# Shaping a nanobody against a hemerythrin family protein

The starting design was a nanobody lying across a helical face of its target, a hemerythrin family protein from Sporomusaceae. All structures and outcomes here were computed, not measured.

Target sequence: MALQGWESRFALNVPAMDADHQKLVSMISSLYDSMKKGESKQVVSQLVTELNSYASTHFENEEKMLAMNNHPEISLQKEQHIQFLNKIGEFKASVDVGKLNTSVEMLTYLNNWFLNHIMKIDIKYKK

Starting nanobody: QVQLVESGGGLVQPGRSLRLSCAASGYPFSKYSLAWYRQAPGKQRELVASIFISGRTIYADSVKGRFTISRDNGKNTVYLQMNSLKPEDTAVYYCNVAINEYWGQGTQVTVSS

The two are predicted to dock like this:
């Protein structure tokens, strides 16, 4: 199954957040392509580490923005962010033990989860 | 403010068992997937076992059938039961929130005659 890519309907008109969201989708797509090309588990695992670092930084910045704006659902946002990071961690564990088929399914789920998070949760701070 | 403390390591003969424990303070293990990694001298740290939020577990092939990861969320503790230990299991063992940067000091396991 092909991954859902970035589309303009995901834009929230918050430039810093939109840029981060586009980059995250791009990083997930690059991971997917690397796995399909048969890159080593060491290469894929490093890309997962980079995805985690970017996602963690993005969530910290997003949560700071939401706190500054007194966003009413910041607790839900934080919980969703923990769920996303846990999924990245489970994906990395699967890669690290060499379960590539399961890892592709997990990455597809992660991508769909992230886009749904934008459309259902982040949309509430759209400008 | 987050501390992870591994314990239960030691020197044992091949074929024996050890049970490792990792306790956390300031960190609610119940919200996170957990892992055990190990690092032998001169080698890269490698995943040994992970236990997911769902309770599903995953193991490195080298330890499958011999090691068991488990968690007790009430005690904020993760365990690694290591049976049928081999010299190649000699390493420092670390617990970790699966992708988080928090690492303890580790506990040494040495399997030798």
């Amino acid at each position: 199954m092909a991954l859902q890519g970035w589309e303009s309907r995901f834009a929230l008109n918050v430039p810093a957040m939109d840029a981060d969201h586009q980059k995250l989708v791009s990083m997930i797509s690059s991971l997917y392509d690397s796995m399909k090309k048969g890159e080593s588990k060491q290469v894929v695992s490093q890309l997962v580490t980079e995805l985690n670092s970017y996602a963690s930084t993005h969530f910290e910045n997003e949560e700071k923005m939401l706190a500054m704006n007194n966003h009413p659902e910041i607790s839900l946002q934080k919980e969703q962010h923990i769920q996303f990071l846990n999924k990245i961690g489970e994906f990395k564990a699967s890669v690290d033990v060499g379960k590539l088929n399961t890892s592709v399914e997990m990455l597809t789920y992660l991508n769909n989860w992230f886009l749904n998070h934008i459309m259902k949760i982040d949309i509430k701070y759209k400008k | 403010q987050v501390q992870l403390v591994e314990s239960g390591g030691g020197l044992v003969q091949p074929g024996r068992s050890l049970r490792l424990s990792c306790a956390a303070s300031g960190y609610p293990f119940s919200k996170y997937s957990l892992a055990w990694y190990r690092q032998a001298p001169g080698k890269q740290r490698e995943l040994v076992a992970s236990i997911f939020i769902s309770g599903r577990t995953i193991y490195a092939d080298s330890v499958k059938g011999r090691f068991t990861i488990s968690r007790d969320n009430g005690k904020n503790t993760v365990y690694l039961q290591m049976n049928s230990l081999k010299p190649e299991d000699t390493a420092v063992y670390y617990c970790n929130v699966a992708i988080n940067e928090y690492w303890g000091q580790g506990t040494q396991v040495t399997v030798s005659s």

Numbering is sequential along each chain, and residues belong to the nanobody unless marked as the target's.

In CDR1, Lys31, Tyr32 and Ser33 met target Glu79, Ile82, Asn86 and Glu90. CDR2 continued along that helix, with Phe52 against target Glu90 and Ile58 against target Ala93 and Val97, a patch shared with framework Leu47. From CDR3, Ile99 reached target Asn52, Gly89 and Lys92. Each mutant was compared with the template, the best design up to that point.

## 1. Lys31Trp + Phe52Gly

Lys31 formed a salt bridge with target Glu79, and Phe52 rested on target Glu90. The modelled interface deteriorated. Trp31 lay against target Ile82, but Gly52 offered little contact and Ser33 lost its hydrogen bonds to the target. Removing either the charge pair or the phenyl ring could have been responsible.

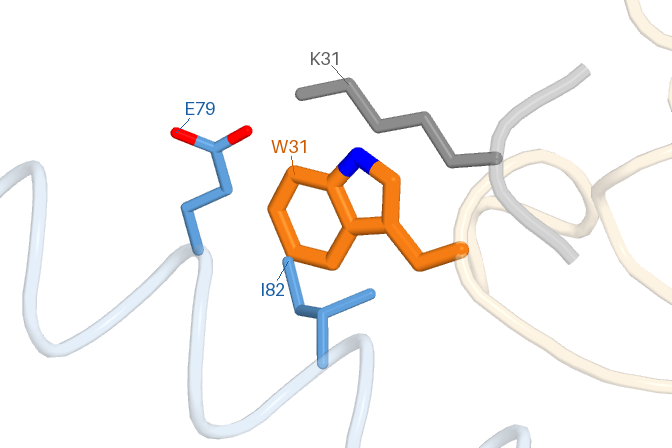
Lys31Trp near target Glu79 and Ile82, with the old side chain gray, the new one orange and target residues blue. Throughout, dashed lines are the polar contacts of just the one model drawn; the text counts only contacts that most of the models share.

## 2. Phe52Leu + Ile99Leu

Phe52 touched target Glu90, while Ile99 met target Asn52, Gly89 and Lys92. With both replaced, the modelled interface deteriorated. The leucines kept those contacts, and Leu99 added target Ile88 and a backbone hydrogen bond to target Asn52. Losses in CDR2 may have outweighed this: Ile53 gave up its bond to target Glu90, and Ile58 left target Ala93.

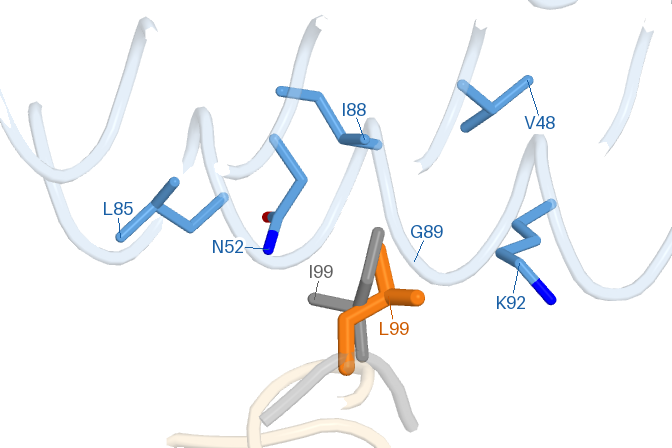
Ile99Leu among target Asn52, Ile88, Gly89 and Lys92.

## 3. Ser50Asp + Ile58Val

Ser50 grazed target Ala93, and Ile58 covered target Ala93 and Val97. The modelled interface deteriorated sharply, and the nanobody could not be placed reliably. A carboxylate beside a nonpolar patch was a plausible cause, though shortening Ile58 may have contributed.

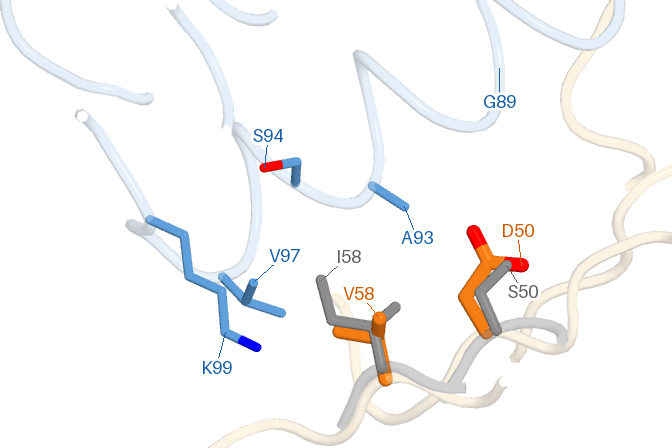
Ser50Asp + Ile58Val beside target Gly89, Ala93 and Val97.

## 4. Ser33Leu + Ile99Val

Ser33 hydrogen-bonded to target Asn86 and Glu90; Ile99 lay against target Asn52, Gly89 and Lys92. The modelled interface improved, and this mutant became the template.

Leu33 kept the backbone bond to target Asn86 and covered target Gly89, while Val99 made a backbone bond to target Asn52. Tyr37 gained a hydrogen bond to target Lys92 and Phe52 reached target Ala93, although Ile53 lost its bond to target Glu90. Glycine leaves a hollow on a helix that leucine may have filled, but neither mutation was tested alone.

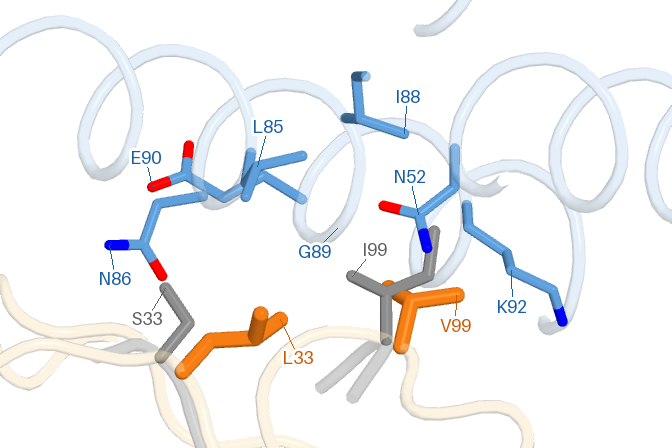
Ser33Leu + Ile99Val with target Asn52, Asn86, Gly89, Glu90 and Lys92.

## 5. Ile58Pro + Tyr59Glu

Ile58 sat on target Ala93 and Val97, and Tyr59 only brushed the latter. The modelled interface deteriorated. Pro58 scarcely reached the patch, Glu59 stayed peripheral, and Tyr37 lost a hydrogen bond to target Asp96. Reduced hydrophobic cover was a likely contributor.

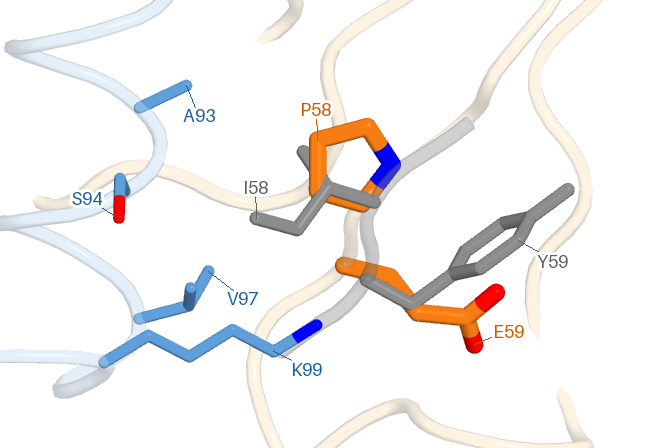
Ile58Pro + Tyr59Glu near target Ala93, Ser94, Val97 and Lys99.

## 6. Ile53Val + Ala98Pro

Ile53 made only glancing contact with target Asn86, as did Ala98 with target Asn52. Together the mutations improved the modelled interface and were carried forward. Both positions remained marginal, but Leu33 settled against target Asn86, and Val99 traded target Lys92 for target Leu85 and Asn86. The benefit was probably indirect, perhaps from proline restricting the shape of CDR3.

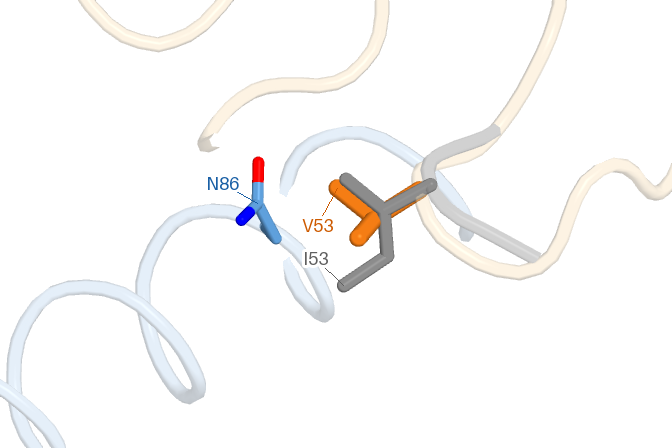
Ile53Val beside target Asn86.

## 7. Val99His

Val99 rested on target Leu85 and Asn86, with a backbone bond to target Asn52. Histidine made the modelled interface deteriorate. It retained only the contact with target Leu85, and Leu33 no longer pressed against target Asn86. The larger, more polar ring apparently fitted less well than compact valine.

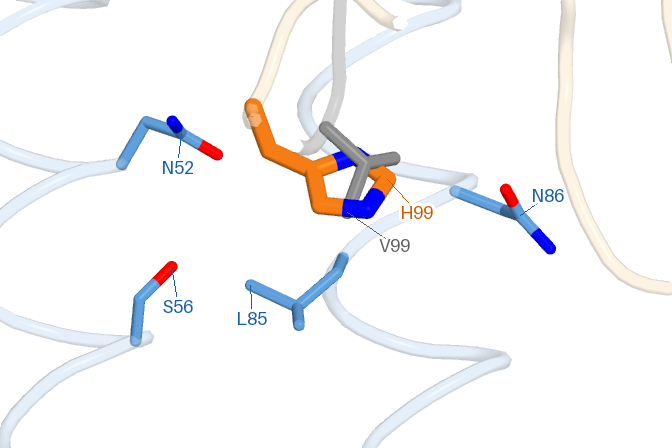
Val99His among target Asn52, Ser56, Leu85 and Asn86.

## 8. Leu33Asn

Leu33 spanned target Asn86, Gly89 and Glu90. Here the modelled interface deteriorated. Asn33 added a hydrogen bond to the backbone of target Asn86 but left target Gly89 and Glu90, and Leu47 lost target Val97. Since the two side chains are similar in size, nonpolar cover seemed more valuable here than an extra polar bond.

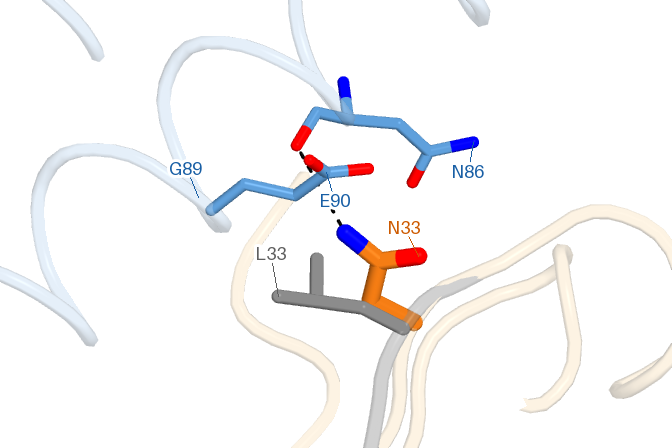
Leu33Asn facing target Asn86, Gly89 and Glu90.

## 9. Tyr32Glu + Tyr59Phe

Tyr32 leaned on target Ile82, while Tyr59 skimmed target Val97. A large deterioration of the modelled interface followed. Glu32 left target Ile82 and only grazed target Asn86, whereas Phe59 sat much as tyrosine had. Replacing an aromatic ring with a charge beside a hydrophobic residue was the likelier cause.

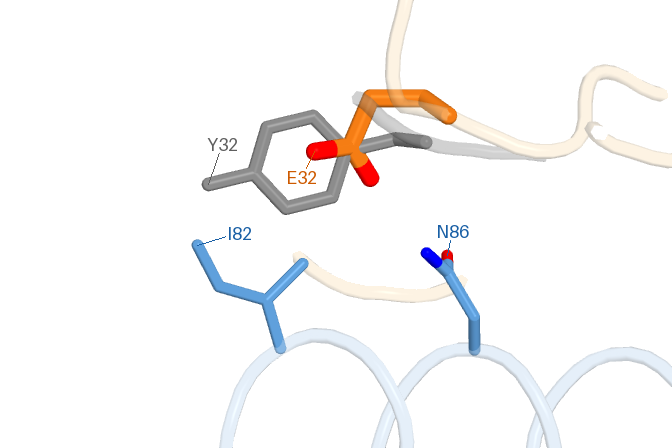
Tyr32Glu near target Ile82 and Asn86.

## 10. Leu33Phe + Ser50Asp

Leu33 covered target Asn86, Gly89 and Glu90, and Ser50 lay at the edge of target Ala93. The modelled interface deteriorated severely, leaving no dependable binding geometry. Ser50Asp was shared with mutant 3, which cast suspicion on it, but phenylalanine may also have crowded the helix.

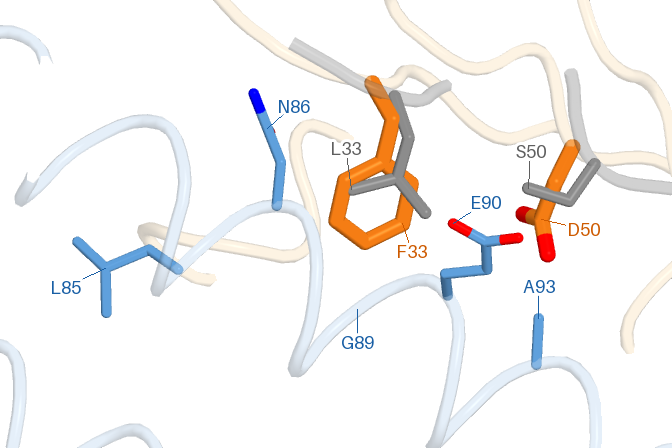
Leu33Phe + Ser50Asp with target Asn86, Gly89, Glu90 and Ala93.

## 11. Ile58Lys

Ile58 now contacted target Ala93, Ser94 and Val97. With lysine there, the modelled interface deteriorated greatly, and no trustworthy arrangement emerged. A positive charge was probably ill suited to this largely nonpolar patch, especially with target Lys99 nearby.

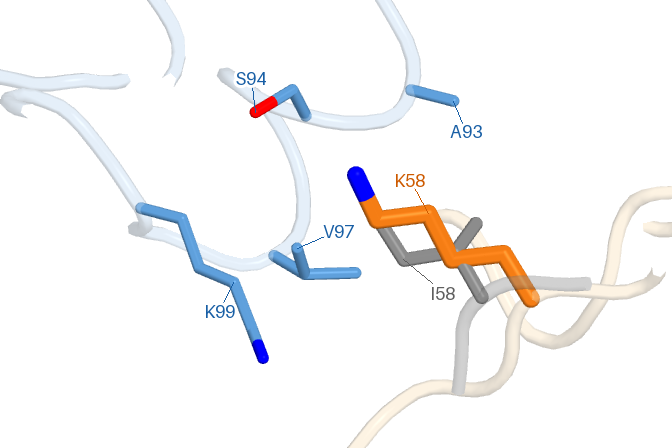
Ile58Lys beside target Ala93, Ser94, Val97 and Lys99.

## 12. Ser50Arg

Ser50 had only faint contact with target Ala93. The modelled interface deteriorated markedly, and the nanobody's position became uncertain. Read alongside the aspartate mutants, this suggested a site with little tolerance for bulk or charge. A residue that makes little contact may still have no room to grow.

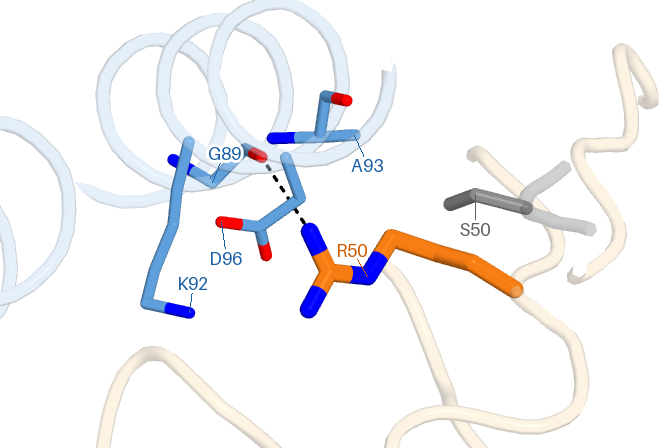
Ser50Arg near target Gly89, Lys92, Ala93 and Asp96.

## 13. Phe52His

Phe52 lay across target Glu90 and Ala93. The swap caused the modelled interface to deteriorate. His52 kept target Glu90 but lost target Ala93, and Leu33 eased away from target Asn86. As the glycine and leucine mutants had hinted, a large hydrophobic ring seemed to suit this surface best.

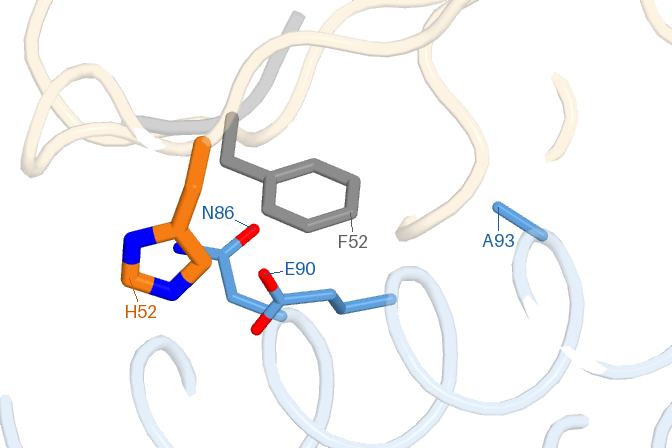
Phe52His with target Asn86, Glu90 and Ala93.

## 14. Asn100Leu

Asn100, in CDR3, had no persistent contact with the target. The modelled interface improved, and the mutation joined the template. Leu100 made no lasting contact either, but neighbouring Glu101 gained hydrogen bonds to target Asn52 and Ser53, and Lys31 came against target Ile82. The mutation may have shifted the loop's preferred shape, though the contacts did not show how.

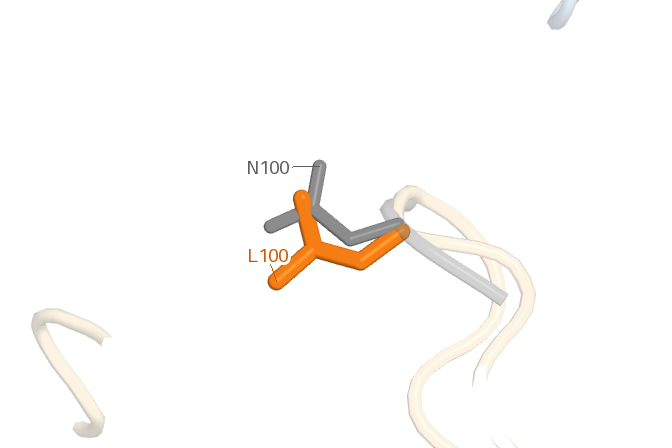
Asn100Leu, with no target residue close enough to be drawn.

## 15. Tyr32Ile + Pro98Val

Tyr32 rested against target Ile82, and Pro98 hardly reached target Asn52. The modelled interface deteriorated steeply. Val98 found target Gly89, but Ile32 lost target Ile82, and Leu33, Phe52 and Ile58 each shed contact. Losing the ring, the proline's rigidity or both may have unsettled the whole binding face.

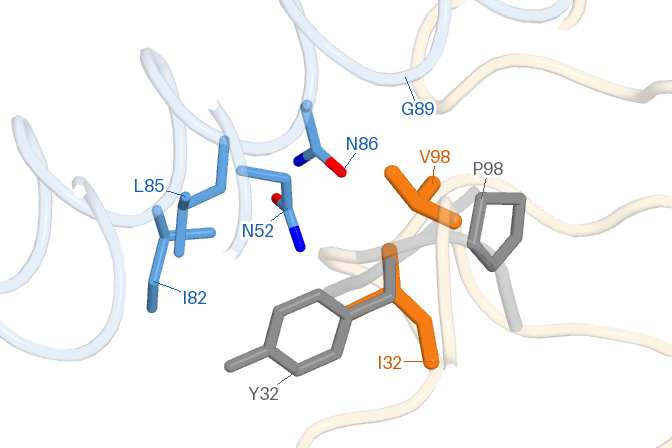
Tyr32Ile + Pro98Val among target Asn52, Ile82, Asn86 and Gly89.

## 16. Tyr32Ser + Ile58Ser

Tyr32 met target Ile82, while Ile58 touched target Ala93, Ser94, Val97 and Lys99. This pair brought a large deterioration in the modelled interface, with no reliable placement. Small polar serines presumably stripped hydrophobic contact from both ends of the bound stretch of helix.

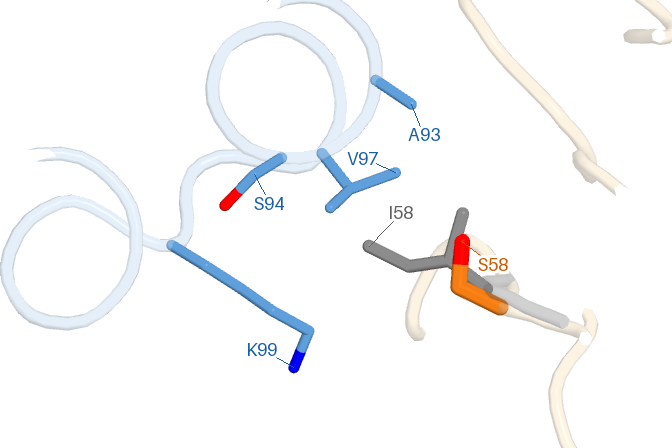
Ile58Ser laid onto the template's pose, near target Ala93, Ser94, Val97 and Lys99.

## 17. Tyr32Glu + Tyr59Leu

Tyr32 covered target Ile82, and Tyr59 lay just within reach of target Val97. The modelled interface deteriorated sharply, and no convincing complex was predicted. Every mutant lacking Tyr32 fared much worse, which pointed to its ring, although each also carried another mutation.

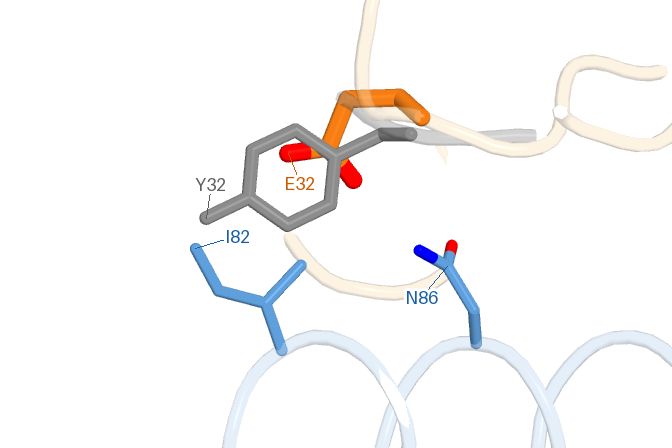
Tyr32Glu laid onto the template's pose, near target Ile82 and Asn86.

## What this target wants from a binder

The best design was mutant 14, carrying Ser33Leu + Ile53Val + Ala98Pro + Ile99Val + Asn100Leu. Its modelled interface was confidently predicted and greatly improved over the start.

Final nanobody: QVQLVESGGGLVQPGRSLRLSCAASGYPFSKYLLAWYRQAPGKQRELVASIFVSGRTIYADSVKGRFTISRDNGKNTVYLQMNSLKPEDTAVYYCNVPVLEYWGQGTQVTVSS

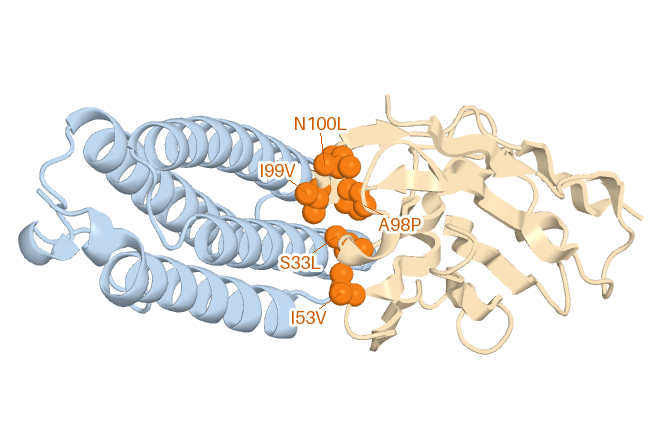
The final complex, with the target pale blue, the nanobody pale orange and side chains that differ from the start as orange spheres.

The predictions favored hydrophobic cover along one helix: aromatic Tyr32 on target Ile82, aliphatic Leu33 over target Gly89, aromatic Phe52 across target Glu90 and Ala93, and Leu47 and Ile58 around target Ala93 and Val97. In CDR3 they favored compact Val99 against target Leu85, flanked by Pro98 and Leu100, whose roles appeared indirect. Polar contacts bordered this core, linking Tyr37 to target Lys92 and Asp96, Arg56 to target Glu90, and Glu101 to target Asn52 and Ser53, though these nanobody positions were never varied.

The predictions also favored keeping position 50 small and neutral. They argued against removing the ring at 32, placing polar side chains at 33, 52 or 99, and shrinking or charging 58.